Scientist: The target is the capsule biosynthesis protein CapG from Flavobacteriaceae.

Target sequence: MSGSAYARFKGVIVGNNCRIITKEFGTEPWLIEIGNNVTITHGVKILTHDGSTWLFNDEKGRRFLYKKVKIGNNVFIGVNSVIMPGVIIEDKVVIAAGTIVTKSIPKGVIVGGNPVKILGLYEDYEKNVLENYVSKENMDFSLSYKNRINKVVDESSKQYITIDG

Starting nanobody: QVQLQESGGGLVQPGGSLTLSCAASGYTDNILNMGWFRQAPGKENEGVAAIHLVIDRITYADSVKGRFTISRDNAKDTVYLRMNSLKPEDTAIYYCASLDKEEDGDRLKIYWGQGTQVTVSS

Predicted complex (target, then binder):
């Protein structure tokens, strides 16, 4: 079963050409809208209510917060990110793995962290990827999966974090 | 716990029609959505049609739009799939599914029927 079909059955509005890997849409999935060409990876949680309001009660009873989440077009959401209630993610956005998205995200940025912050521009990342990453034409699909990958592994390492003080 | 029973499958020629039904019984008070999935030999399970019982929203797979109609009986926990203009590629086991809110948690769970075979061949 495709991830888009699963999401739609739960009530999520899902556009075309999506890869919806997460199965976690909470208890109000009809409050979630996803545009076209969106990838949502494993472990991503999309929240549409605030359960912390359970702590507070008076003569009028408990209070509730339910908010929609809207994800635009050409968006990638990295593994284990959390999207808070009421967030709007505009078009052409990359969300790095493990991001806690506490604010709406404007068009054309790369974001990450907890709390979320802008890491760069989508257009700059797109240019770097197209210019510097291994292309499909340079992959040998006659090989087994393992051998095909081993031939194109980037052997460079990530830069070390710096020690201050 | 909800129990789902499909019926109405069978053998039909291309261009023919069938109507599937799915009756829900047991603990039906927490059903939010009901729908149909299908699995053809050698293929993954795919969504066919769904109805949101609370908000009356209906969705269809692109491959069946205009040919299939999902409906429900207002007096019963039963949904129907009317299939017209059937094609050989519609051959599959059709499963009824319900989306239910779990009583003891903040969770949704999918329950499945046993399936009913639809075969479209000349």
């Amino acid at each position: 079963m495709s991830g888009s079909a699963y999401a739609r059955f739960k009530g999520v509005i899902v556009g075309n050409n999506c890869r919806i890997i997460t199965k976690e849409f909470g208890t109000e999935p009809w409050l979630i809208e996803i545009g076209n060409n969106v990838t949502i990876t494993h472990g991503v949680k999309i929240l549409t209510h605030d359960g912390s309001t359970w702590l507070f009660n008076d003569e009028k009873g408990r209070r509730f917060l339910y908010k929609k989440v809207k994800i635009g077009n050409n968006v990638f959401i990295g593994v284990n990110s959390v999207i808070m209630p009421g967030v709007i993610i505009e078009d052409k956005v990359v969300i790095a793995a493990g991001t806690i998205v506490t604010k709406s995200i404007p068009k054309g940025v790369i974001v990450g962290g907890n709390p979320v912050k802008i890491l760069g521009l989508y257009e700059d990342y797109e240019k770097n990827v197209l210019e510097n990453y291994v292309s499909k034409e340079n992959m040998d699909f006659s090989l087994s999966y393992k051998n095909r990958i081993n031939k194109v592994v980037d052997e460079s390492s990530k830069q070390y974090i710096t020690i201050d003080g | 716990q909800v129990q789902l029973q499909e019926s109405g499958g069978g053998l039909v020629q291309p261009g023919g029609s069938l109507t599937l039904s799915c009756a829900a019984s047991g603990y039906t008070d927490n059903i939010l959505n009901m729908g149909w999935f299908r699995q053809a030999p050698g293929k993954e399970n795919e969504g066919v049609a769904a109805i949101h019982l609370v908000i009356d929203r209906i969705t269809y797979a692109d491959s069946v739009k205009g040919r299939f109609t999902i409906s429900r009986d207002n007096a019963k926990d039963t949904v129907y799939l009317r299939m017209n203009s059937l094609k050989p590629e519609d051959t599959a086991i059709y499963y009824c599914a319900s989306l239910d809110k779990e009583e003891d948690g903040d969770r949704l769970k999918i329950y499945w029927g046993q399936g009913t075979q639809v075969t479209v061949s000349s």

Colleague: Every structure and outcome here is a computed view of the interface, not a laboratory measurement.

Scientist: The first variant makes A97G, D106N and L108F in the binder's CDR3. A97 rests on target F9, D106 grazes target T27, and L108 lies against target T27 and P29. Is that a gain, a loss or neutral for binding?

Colleague: A predicted loss. No reliable pose emerges, and the effects of the three mutations can't be separated.

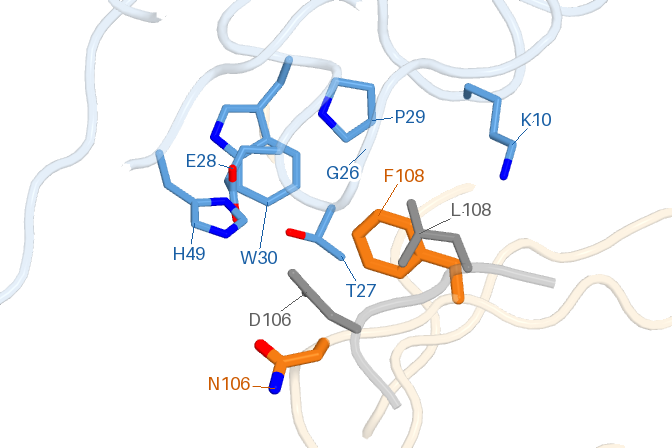
L108F and D106N near target T27, P29 and W30, with old side chains gray, new ones orange and target residues blue. Dashes in these pictures mark polar contacts in a single prediction; the text counts only contacts that most of the models share.

Scientist: Binder R57, in CDR2, hydrogen-bonds to the target's G11 backbone and touches its I13. R57N would impair recognition: true?

Colleague: True, predicted recognition is impaired. The binder's placement becomes uncertain, perhaps because asparagine lacks arginine's reach.

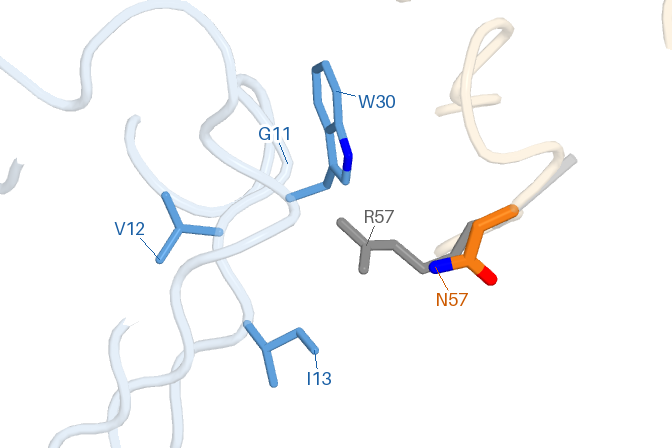
R57N with target G11, V12, I13 and W30.

Scientist: Binder H52, also in CDR2, sits against target G11. Could H52Q weaken the interaction?

Colleague: Yes, it is expected to. There is no dependable structure to inspect, but a flexible, polar glutamine may fit poorly against glycine.

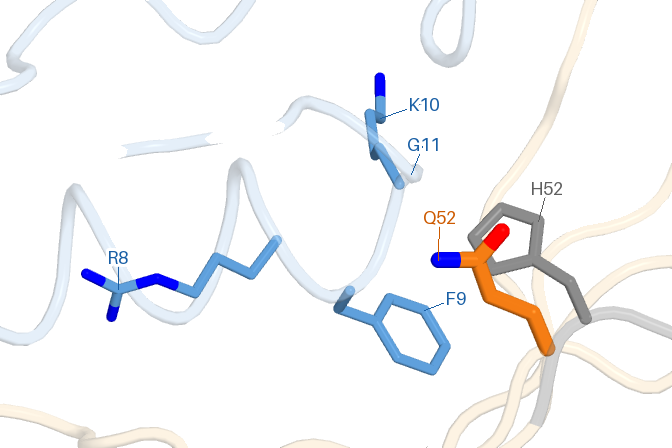
H52Q with target R8, F9, K10 and G11.

Scientist: I110 in CDR3 contacts the target's aromatic Y6 and F9. With I110F, would binding suffer?

Colleague: Yes, modelled binding suffers, and the pose is unresolved. Another ring may crowd that spot.

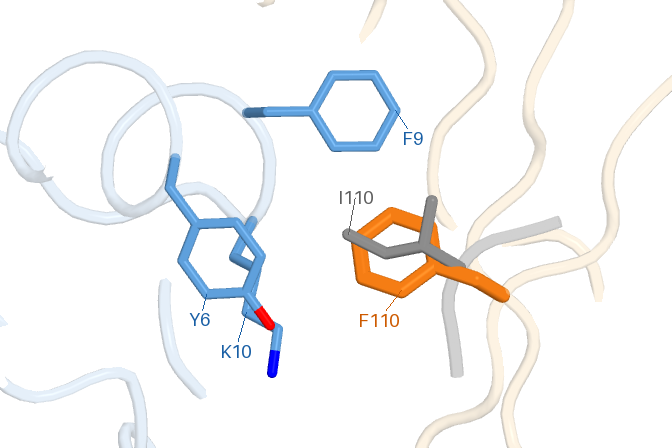
I110F with target Y6, F9 and K10.

Scientist: Still on the starting design, take H52V with G105A. H52 touches target G11, while G105 in CDR3 has no steady target contact. Gain or loss?

Colleague: Seemingly a gain in predicted binding, so this becomes the working design. V52 only brushes target G11, and A105 still has no steady partner. Binder K101 picks up target T27, while binder W112 leaves target M1. These contacts don't clearly explain the gain, and either mutation could be responsible.

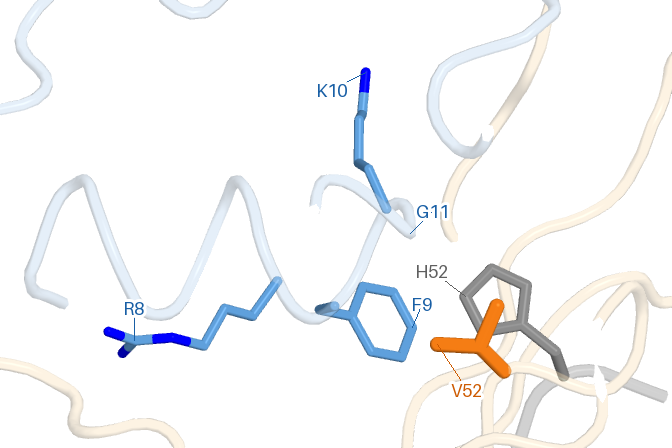
H52V with target R8, F9, K10 and G11.

Scientist: How would you label R57G? The arginine still bonds to the target's G11 backbone and leans on its I13.

Colleague: A large predicted loss, with no trustworthy pose. Glycine has no side chain to make either contact, and it may also loosen CDR2.

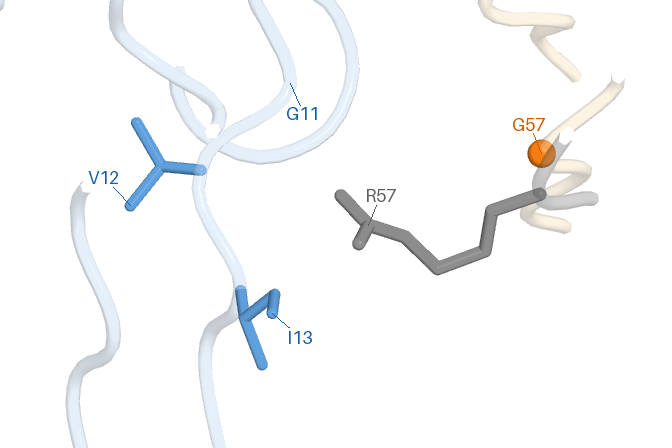
R57G with target G11, V12 and I13.

Scientist: In CDR3, S98 skims target F9, D106 skims target T27, and I110 presses on target F9. S98N, D106E and I110V together would impair recognition: true?

Colleague: True, and severely, by prediction. The new contacts can't be assigned, nor can any one mutation be blamed.

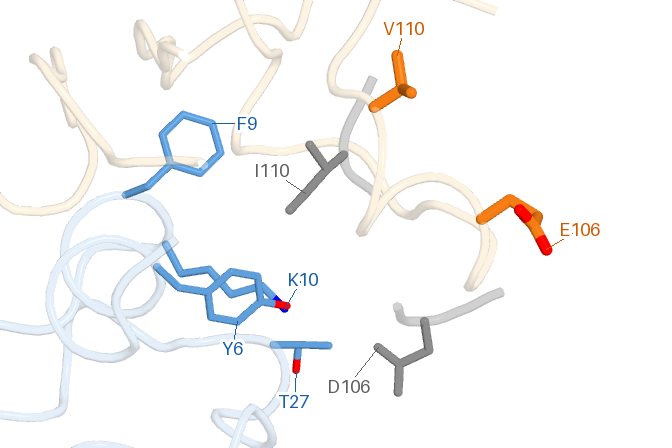
D106E and I110V laid onto the earlier design's pose, with target Y6, F9, K10 and T27.

Scientist: Could L108I with I110V weaken the interaction? L108 covers target T27 and P29, and I110 meets target F9.

Colleague: Yes, the modelled interaction is far weaker and has no settled arrangement. Isoleucine branches nearer the backbone than leucine and might fit poorly at 108, but this pair doesn't isolate that.

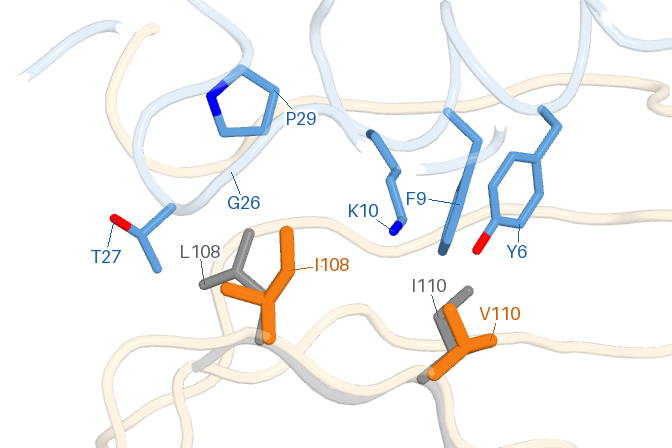
L108I and I110V with target Y6, F9, T27 and P29.

Scientist: In CDR2, V54 touches target W30, and R57 holds target G11 and I13. If V54L and R57Q were made, would binding suffer?

Colleague: Yes, predicted binding suffers greatly, and the binder can't be placed with confidence. Losing arginine is a plausible cause, given R57N and R57G, though the larger leucine may contribute.

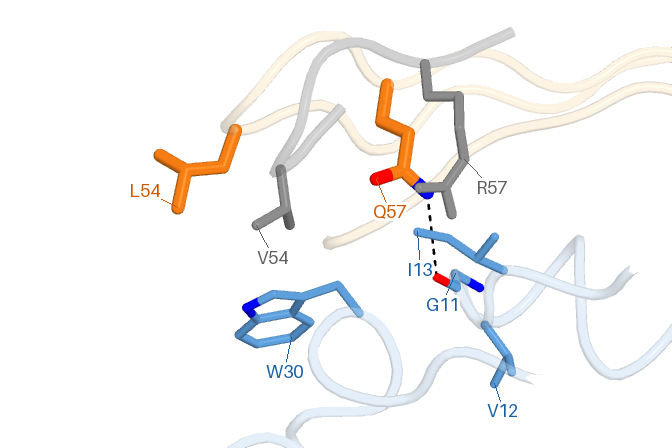
R57Q and V54L with target G11, I13 and W30.

Scientist: L99 in CDR3 lies against target F9 and K10. Is L99N a gain or a loss, in your view?

Colleague: Seemingly a large loss in computed binding, without a credible pose. A polar amide probably replaces leucine's nonpolar packing poorly in these surroundings.

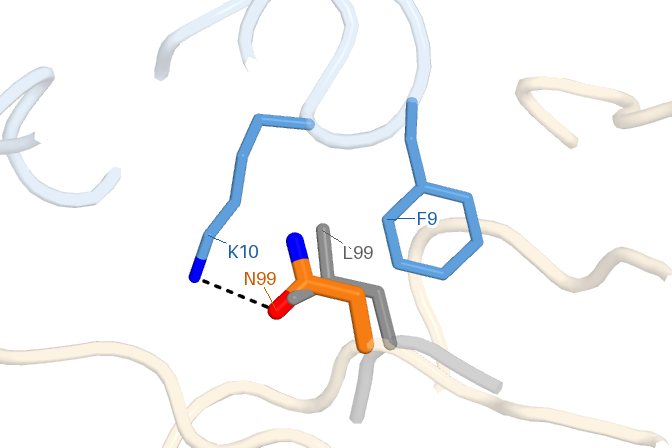
L99N with target F9 and K10.

Scientist: N33 in CDR1 hydrogen-bonds to the backbone of target F9 and K10. Label N33S: gain, loss or neutral?

Colleague: A predicted gain, and it joins the working design. S33 loses the bond to target K10 but keeps the one to target F9 and now also nestles against that residue. Binder R57 loses its bond to target G11. The smaller serine may allow a closer fit that outweighs the lost bonds.

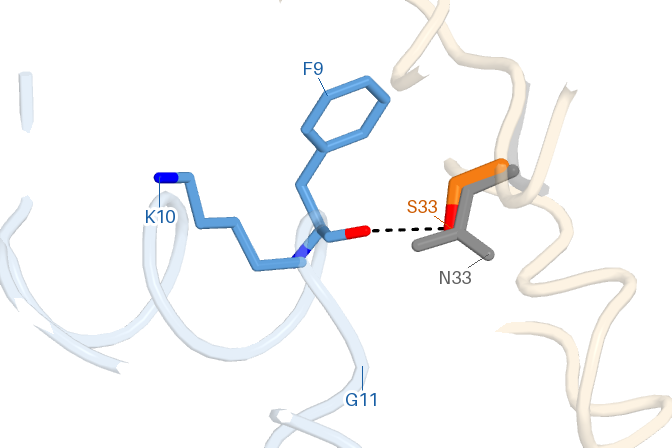
N33S with target F9, K10 and G11.

Scientist: Binder V54 contacts target W30, and binder L99 contacts target F9 and K10. V54P with L99F would impair recognition: true?

Colleague: True, predicted recognition falls sharply, leaving the geometry unclear. Proline could distort CDR2, or phenylalanine could be too bulky at 99.

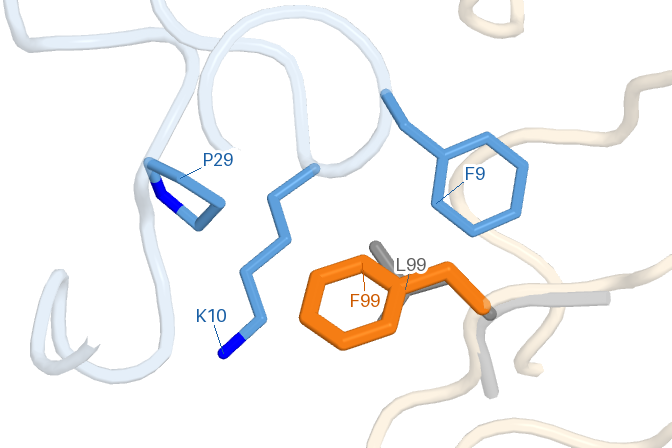
L99F with target F9, K10 and P29.

Scientist: Could L99I alone, replacing that same leucine against target F9 and K10, weaken the interaction?

Colleague: Yes, it is predicted to. I99 keeps both contacts, and binder D106 gains a hydrogen bond to target H49. However, binder S33 and I110 stop packing against target F9, and the binder's framework E44 loses its bond to the target's M1 backbone. The altered branching seems to disturb the fit nearby.

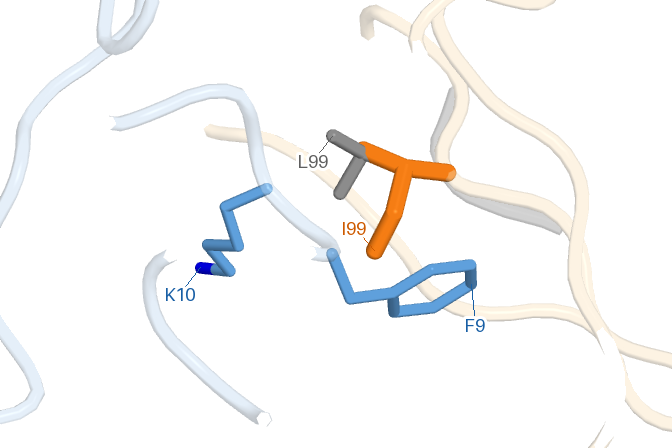
L99I with target F9 and K10.

Scientist: If I110V were made alone, where isoleucine meets target Y6 and F9, would binding suffer?

Colleague: No, predicted binding actually improves, and the working design takes it. V110 keeps both aromatic contacts, and binder D106 gains a hydrogen bond to target H49. A smaller nonpolar side chain may fit more easily. The earlier losses involving I110V may reflect the accompanying mutations, although those variants also lack S33.

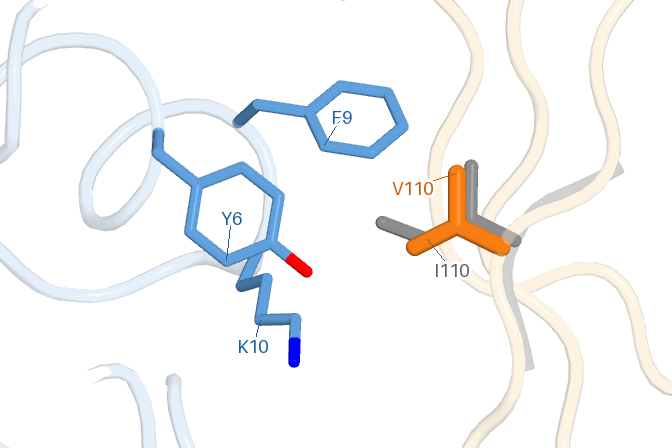
I110V with target Y6, F9 and K10.

Scientist: Consider L99N, R107E and L108N in CDR3. L99 touches target F9 and K10, R107 hardly reaches target T27, and L108 rests on target T27 and P29. Gain or loss?

Colleague: Seemingly a gain in modelled binding, and all three are kept. N99 retains both contacts and hydrogen-bonds to the backbone and side chain of target K10. E107 forms a salt bridge with that lysine, lies against target E24 and G26, and bonds to the backbone of target F25 and G26. N108 bonds through its own backbone to target K10, bonds to the backbone of target G26 and T27, and still touches T27. Binder V110 also reaches target K10, while binder S33 loses its packing on target F9 and binder D106 its bond to target H49.

The likely reason is a polar network around the target's positively charged K10. That could explain why asparagine at 99 is accommodated here but costly alone, though no single mutation can take the credit.

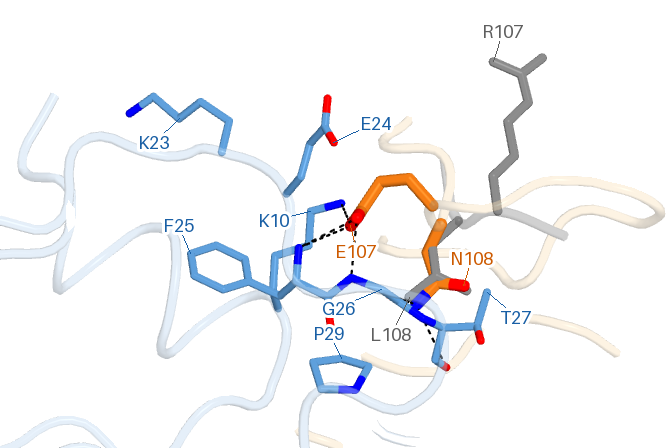
L108N and R107E with target K10, E24, F25, G26 and T27.

Scientist: Which design is best overall?

Colleague: The one carrying N33S, H52V, L99N, G105A, R107E, L108N and I110V. It is predicted to bind far better than the start, with a confident interface that again includes the bond from binder R57 to target G11.

Final sequence: QVQLQESGGGLVQPGGSLTLSCAASGYTDNILSMGWFRQAPGKENEGVAAIVLVIDRITYADSVKGRFTISRDNAKDTVYLRMNSLKPEDTAIYYCASNDKEEDADENKVYWGQGTQVTVSS

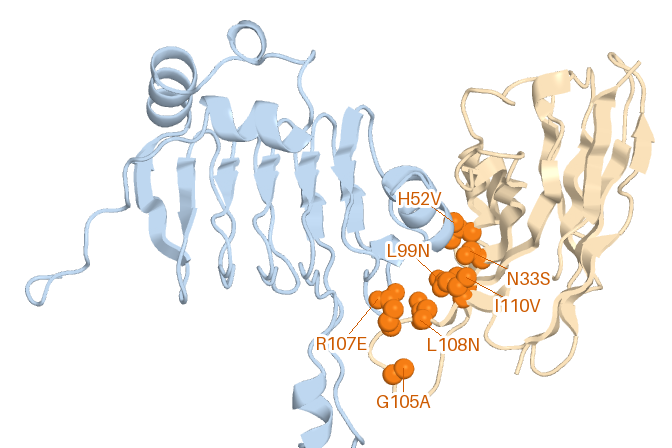
The whole final complex, with the target pale blue, the binder pale orange and side chains that differ from the start as orange spheres.

Scientist: What does this target want from a binder?

Colleague: The predictions favor a close fit around target F9, supplied by binder F37, A50, A97, N99 and a compact V110, with a small S33 bonding to the target's backbone. Around target K10 and the target's F25 to T27 backbone, they favor acidic and amide partners together: binder E107, N99 and N108. In CDR2, they favor keeping the long R57 at target G11 and I13, with nonpolar V52 beside target G11, and V54 and I55 against target W30.

They disfavor shortening binder R57, glutamine at 52, phenylalanine at 110, and swapping binder L99 for isoleucine or asparagine alone.